How does a small protein grip a surface where aromatic rings lie among acidic and basic side chains? Covering the rings means displacing water from their charged neighbours, which then need suitable partners. That was the problem posed to a 75-residue minibinder by an ankyrin repeat domain-containing protein from Actinomycetes.

The target sequence: VTSHCRRLALPTVQRADSITPTHRAVEEQNLILLRDLLDAGHDIEDDDGDGWTLLRHAIAVEQDRHRRTGEPAHVDMTAFLLARGADPHRPGPYGTTPLAEAEARGHWLAAELIRAMTHRNSTTAAYPVGR

The starting binder: MRYEGLSREERREEIKRLILEVIPNLSEEQRIALEEIAEVLEPEDVEYILEVAKGAEPEEIMASLRFTLKRKLRR

In silico complex, binder last:
Amino acid sequence: VTSHCRRLALPTVQRADSITPTHRAVEEQNLILLRDLLDAGHDIEDDDGDGWTLLRHAIAVEQDRHRRTGEPAHVDMTAFLLARGADPHRPGPYGTTPLAEAEARGHWLAAELIRAMTHRNSTTAAYPVGR
Amino acid sequence: MRYEGLSREERREEIKRLILEVIPNLSEEQRIALEEIAEVLEPEDVEYILEVAKGAEPEEIMASLRFTLKRKLRR
Repeated sequence: VTSHCRRLALPTVQRADSITPTHRAVEEQNLILLRDLLDAGHDIEDDDGDGWTLLRHAIAVEQDRHRRTGEPAHVDMTAFLLARGADPHRPGPYGTTPLAEAEARGHWLAAELIRAMTHRNSTTAAYPVGR
Repeated sequence: MRYEGLSREERREEIKRLILEVIPNLSEEQRIALEEIAEVLEPEDVEYILEVAKGAEPEEIMASLRFTLKRKLRR
């Protein structure tokens, strides 16, 4: 269908067949596209209006791959998002955090990484050298 | 549980049974979501999500199911 250059701002309205480009990149496991989109200014905390952040989405996709194949889950998208500053503790609207999501799904690599980043941040702020 | 050989309608009823066993008193909004979930998801997906969300509040369980539904629909 030919469009009429009717590019409307989309503050809260989404069409049934549209998804945000960053969530599409996560679902397709396309790390390079995800990087390019974030570099272009897309919101790393994009939650699709429902608390479904890119970080939680990545955890789900990575664990689904593990379930399907039986091999250890890859953690590359989760690690990348954390490195770019995704909030590892942001609860969804009903209280579930990314760590809780990873633990409940059995994505132990993501859980280990999230704990390590939490500990490292606390250590750099709370534990000066020596004591 | 195995779901081989079930028709789509039988799978839909099984999904409803699984969810209602965990959340016996759905709100009106949750009942609407249940119908959509039962139409699209497979019983195996629902069992997995119910295990993942074990012990969570009903709203979180439904949110997890709706997220899984979104993933199936969005591609």

Every structure and every effect on binding here came from computation, not experiment.

## Asparagine at 70

Consider first asparagine in place of the binder's Lys70, which formed salt bridges from helix 4 to the target's Asp48 and Asp50. Relative to the start, predicted affinity fell sharply. No reliable bound arrangement emerged, probably because a short, neutral amide could not satisfy those acids.

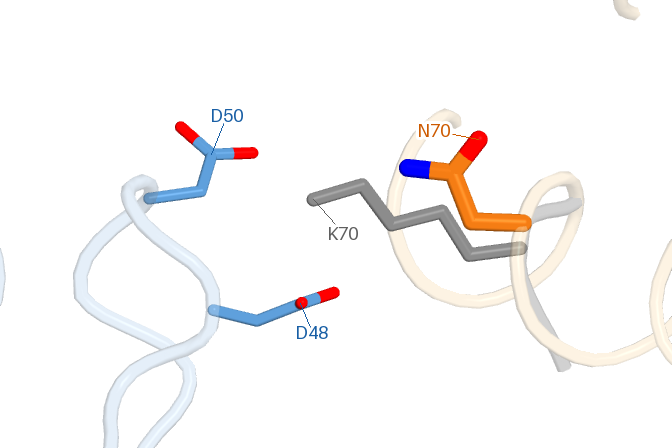
Asparagine (orange) in place of Lys70 (gray), overlaid on the earlier pose, with target Asp48 and Asp50 in blue. Each close-up shows one of several predicted models, with close polar atoms joined by dashes; the text counts only contacts that most of the models share.

## Histidine at 67

Now take histidine in place of Phe67, a helix 4 residue that rested against the target's Trp52 and His57. This worsened predicted binding. Histidine kept only the Trp52 contact, and the binder shifted. The smaller, more polar ring seemed a poorer match for this aromatic patch.

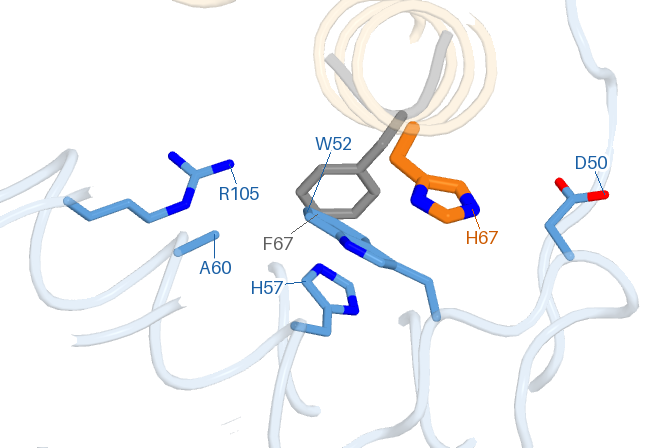
Histidine in place of Phe67, near target Trp52 and His57.

## Histidine at 71

The binder's Arg71, a turn further along, bridged the target's Glu27 and Asp64. With histidine installed in its place, the mutant was predicted to be far inferior. It could not be placed confidently on the target; histidine presumably lacked both the reach and the charge.

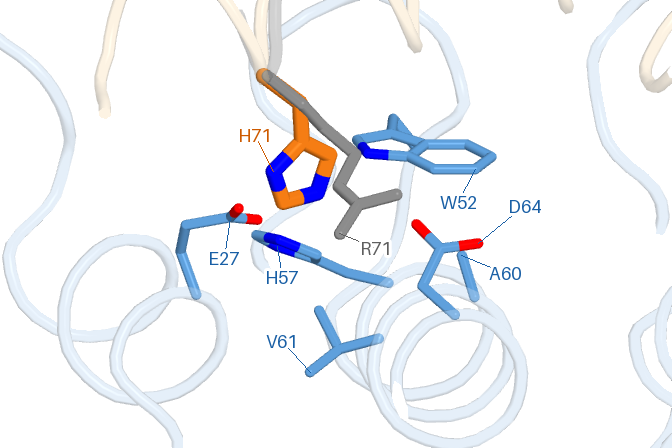
Histidine in place of Arg71, overlaid on the earlier pose, with target Glu27 and Asp64.

## Valine at 74

Near the end of helix 4, Arg74 touched the target's Ile19 and paired with its Asp48. Once valine took its place, the modelled interaction was strengthened, and this became the best design so far. Valine lay against the target's Ile19 and Glu27, while the binder shifted and its Lys70 lost the bridge to target Asp50. Compact nonpolar packing may have outweighed the lost ion pairs.

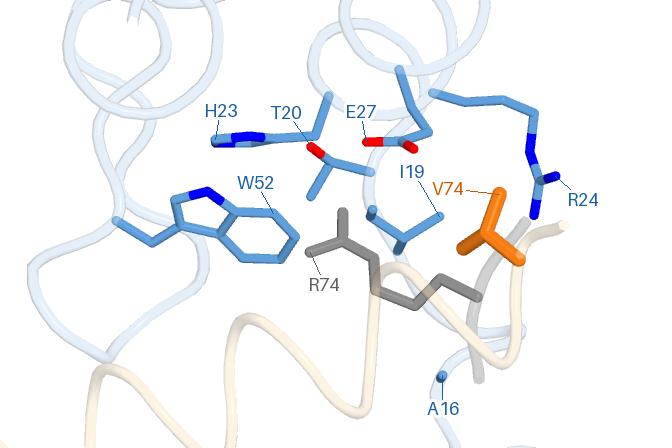
Valine in place of Arg74, near target Ile19 and Glu27.

## Isoleucine at 59

Next came isoleucine in place of Glu59, which leaned on the target's Tyr94 from early in helix 4. It made the design bind much worse in the calculation. Isoleucine still touched that tyrosine, so the contacts offered no clear explanation.

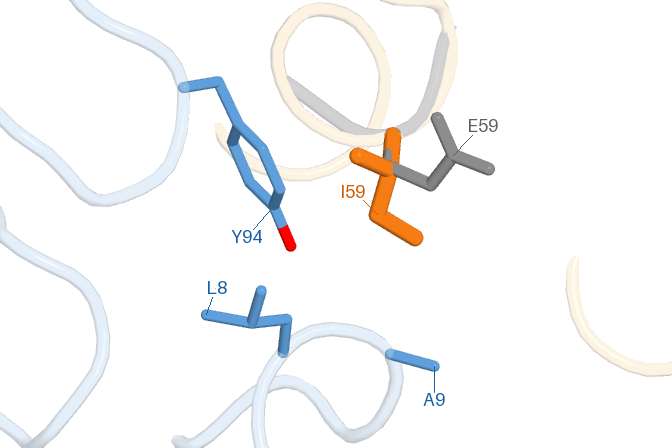
Isoleucine in place of Glu59, with the old binder overlaid on the new pose, near target Tyr94.

## Aspartate at 74

What did aspartate in place of the newly adopted Val74, beside the target's Ile19 and Glu27, do to predicted binding? It reduced it. Aspartate kept the Ile19 contact and bridged to target Arg24, but the binder moved and its Arg75 lost a salt bridge to target Glu27. Valine had outranked both charges here, suggesting that nonpolar character mattered.

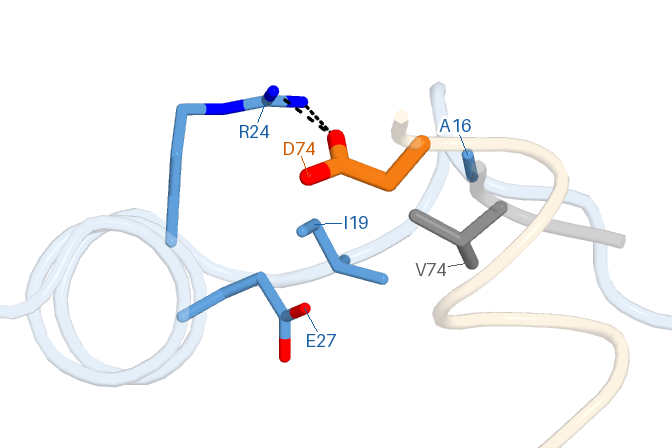
Aspartate in place of Val74, near target Ile19, Arg24 and Glu27.

## Serine at 67

Consider serine in place of Phe67, the ring against the target's Trp52 and His57. Computed affinity dropped far below that of the best design so far, and no dependable pose was found. Since histidine had cost less, a ring of some kind appeared valuable.

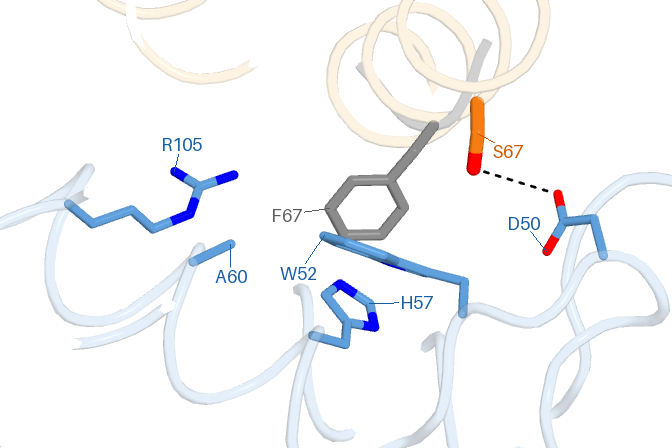
Serine in place of Phe67, with target Trp52 and His57.

## Glycine at 52

On helix 3, Val52 nestled against the target's Ala104 and Arg105. Glycine in its place greatly worsened modelled binding. Only a glancing contact with Ala104 remained. Lost packing was a likely cause, and glycine may also have loosened the helix.

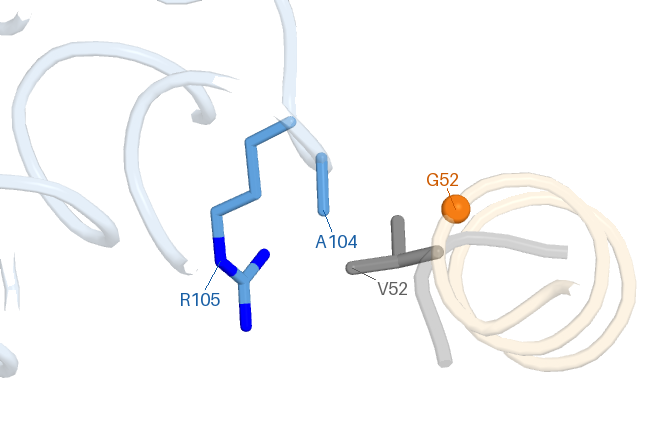
Glycine in place of Val52, near target Ala104 and Arg105.

## Histidine at 66

Arg66, on helix 4, formed a salt bridge with the target's Asp50. With histidine in its place, the design was expected to be a much poorer binder. The bridge became a hydrogen bond and the pose shifted, separating binder Glu60 from target Arg56 and binder Val52 from target Ala104. The arginine may have helped hold the interface in register.

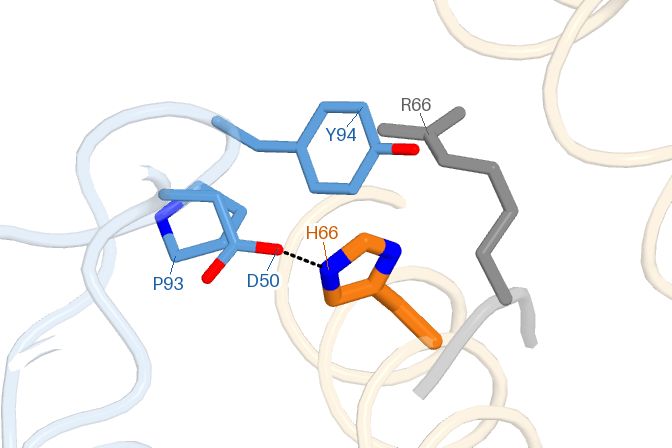
Histidine in place of Arg66, near target Asp50 and Tyr94.

## Tyrosine at 52

Once tyrosine stood in place of Val52, the helix 3 contact for the target's Ala104 and Arg105, the predicted interaction was undermined. Yet tyrosine kept both contacts and added a hydrogen bond to Arg105. The contacts did not account for the loss, though the ring may have been too bulky.

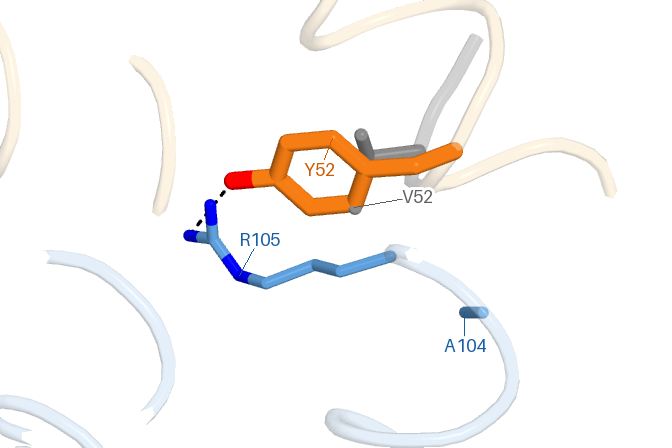
Tyrosine in place of Val52, near target Ala104 and Arg105.

## Lysine at 60

Glu60, on helix 4, paired with the target's Arg56, hydrogen-bonded to its Thr96 and touched its Tyr94, while lying near its like-charged Glu101. Lysine in place of Glu60 made the design bind far worse by prediction. No convincing complex emerged. Repulsion from Arg56 plausibly outweighed any attraction to Glu101.

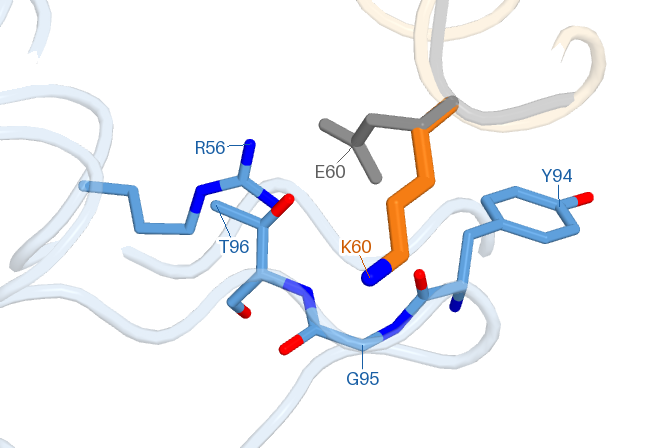
Lysine in place of Glu60, overlaid on the earlier pose, with target Arg56, Tyr94 and Thr96.

## Glutamine at 64

Ser64, midway along helix 4, had no lasting contact with the target. What glutamine in its place did was improve computed binding, and the change was carried forward with Val74. Glutamine hydrogen-bonded to the target's Glu101 and Arg105, and binder Lys70 regained its bridge to target Asp50. A longer amide, both donor and acceptor, apparently suited these oppositely charged neighbours.

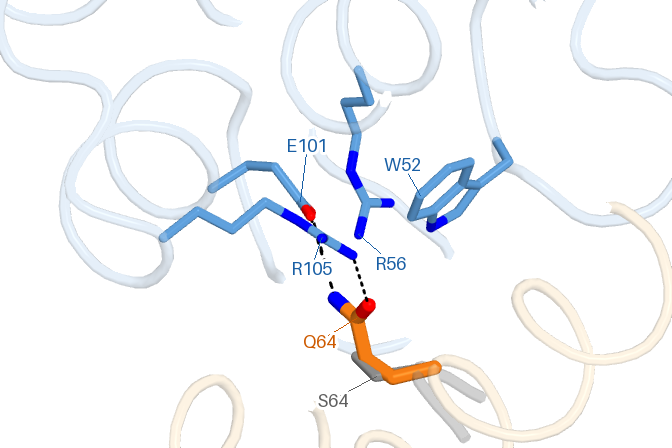
Glutamine in place of Ser64, near target Trp52, Glu101 and Arg105.

## Glutamate at 71

Consider glutamate in place of the binder's Arg71, which touched the target's Val61 besides bridging its Glu27 and Asp64. Predicted affinity was greatly lowered. Glutamate found a hydrogen bond to target His57, but lost the bridges and sat against Glu27. As with histidine, giving up a long cation was the likely problem, now compounded by repulsion.

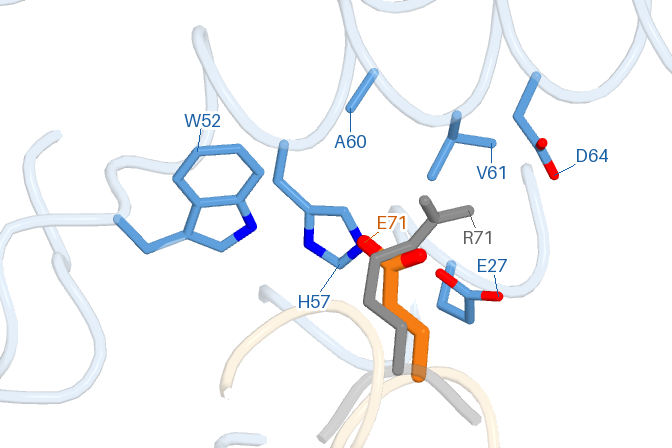
Glutamate in place of Arg71, near target Glu27, His57 and Asp64.

## Phenylalanine at 36

Over on helix 2, Glu36 lay against the target's Val13. Phenylalanine in its place severely worsened predicted binding. The ring only grazed that valine, and may have been left exposed to water.

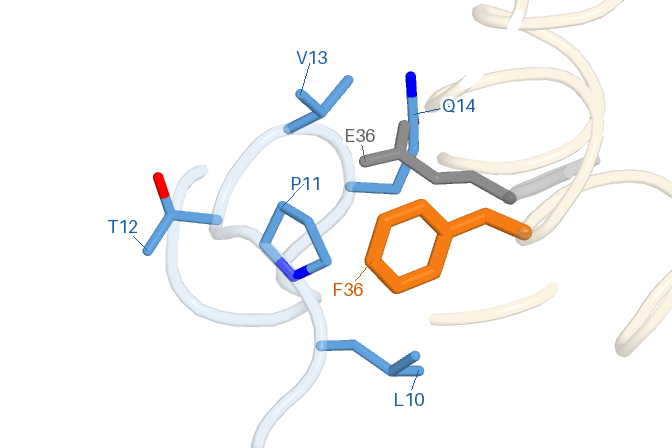
Phenylalanine in place of Glu36, near target Val13.

## Serine at 60

With serine installed in place of Glu60, the partner of the target's Arg56 and Thr96, the binder was computed to be far inferior. Serine merely brushed target Tyr94 and Thr96. Removing the charge was thus costly even without reversing it, which pointed to the value of the salt bridge and hydrogen bond.

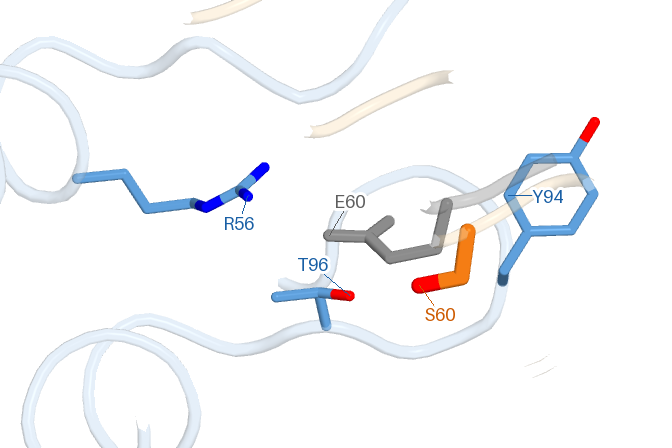
Serine in place of Glu60, near target Arg56, Tyr94 and Thr96.

## Serine at 63

Ala63, on helix 4, sat against the target's Tyr94. Once serine was put in its place, the predicted interaction grew stronger, and the change joined Gln64 and Val74 in the best design so far. Serine kept the tyrosine contact and hydrogen-bonded to target Trp52. Its small hydroxyl probably added a polar partner without disturbing the packing.

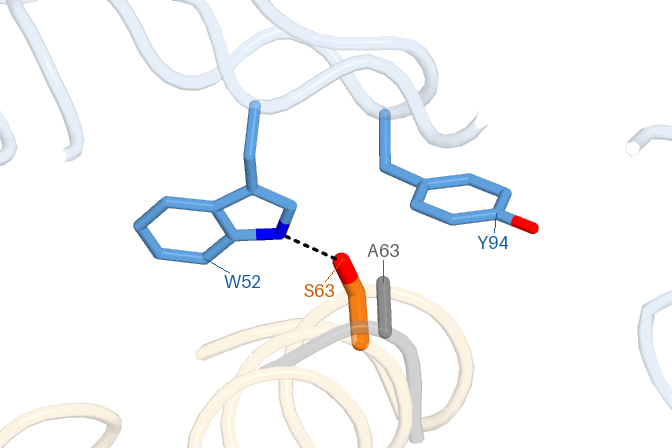
Serine in place of Ala63, near target Trp52 and Tyr94.

## Arginine at 49

Ile49, on helix 3, scarcely reached the target's Arg105. Arginine in its place made the design bind much worse in the model. It gained a salt bridge to target Asp64 but brought positive charge close to Arg105. That repulsion, or lost packing within the binder, may have dominated.

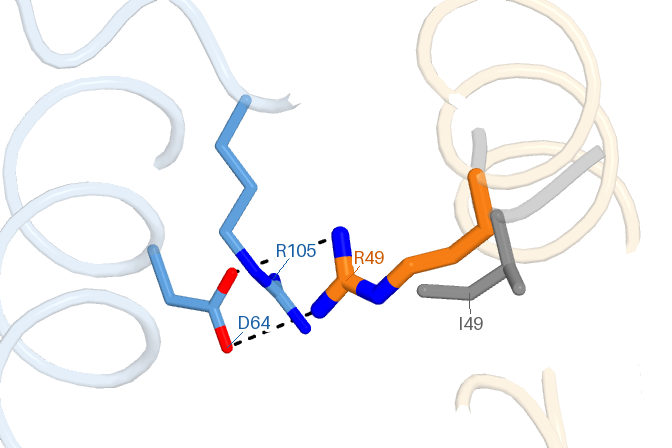
Arginine in place of Ile49, near target Asp64 and Arg105.

## Proline at 36

By now, Glu36 on helix 2 had no persistent target contact. What did proline in its place do? It reduced predicted binding steeply. Proline made no steady contact either, but the pose moved, perhaps because proline distorted the helix.

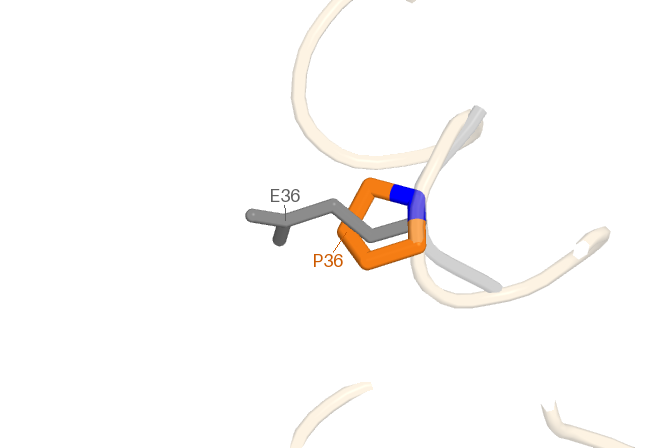
Proline in place of Glu36, with the old binder overlaid on the new pose and no target residue close enough to draw.

## Lysine at 60, revisited

Consider again lysine in place of Glu60, which still engaged the target's Arg56 and Thr96. Against the best design so far, expected affinity fell sharply. The binder shifted and lysine only skimmed Thr96. The changes adopted nearby evidently could not make up for losing the acid.

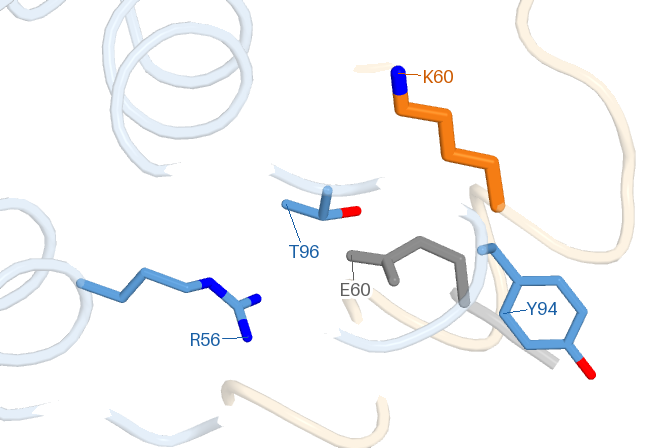
Lysine in place of Glu60, near target Arg56, Tyr94 and Thr96.

## The design and its lessons

The best design overall carried serine in place of Ala63, glutamine in place of Ser64 and valine in place of Arg74. It ranked far above the start, with a confidently predicted interface.

Its sequence: MRYEGLSREERREEIKRLILEVIPNLSEEQRIALEEIAEVLEPEDVEYILEVAKGAEPEEIMSQLRFTLKRKLVR

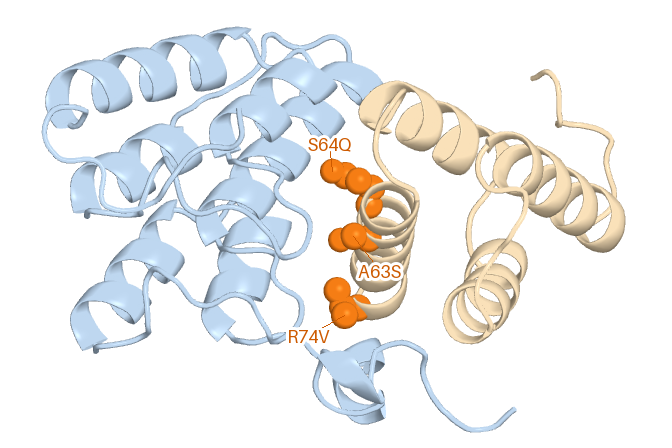
The whole final complex, with the target pale blue, the binder pale orange and the side chains that differ from the start as orange spheres.

The predictions favored an interface carried mainly by binder helix 4. They called for long cations at 66, 70 and 71, facing the target's Asp48, Asp50, Glu27 and Asp64, and an acid at 60 for its Arg56 and Thr96. Phenylalanine at binder position 67 suited the target's Trp52 and His57, a small hydroxyl at 63 its Trp52, and a long amide at 64 its Glu101 and Arg105. At binder positions 52 and 74, compact, nonpolar valine did best among the residues tried.

The predictions disfavored removing or reversing those paired charges, shrinking the central aromatic residue, and putting glycine or proline at the helical positions tested. The binder's Glu36, Ile49 and Glu59 also outranked their replacements, for less certain reasons. An extra hydrogen bond or salt bridge was no guarantee: new polar contacts helped predicted binding where they left the existing pairs intact and added little bulk.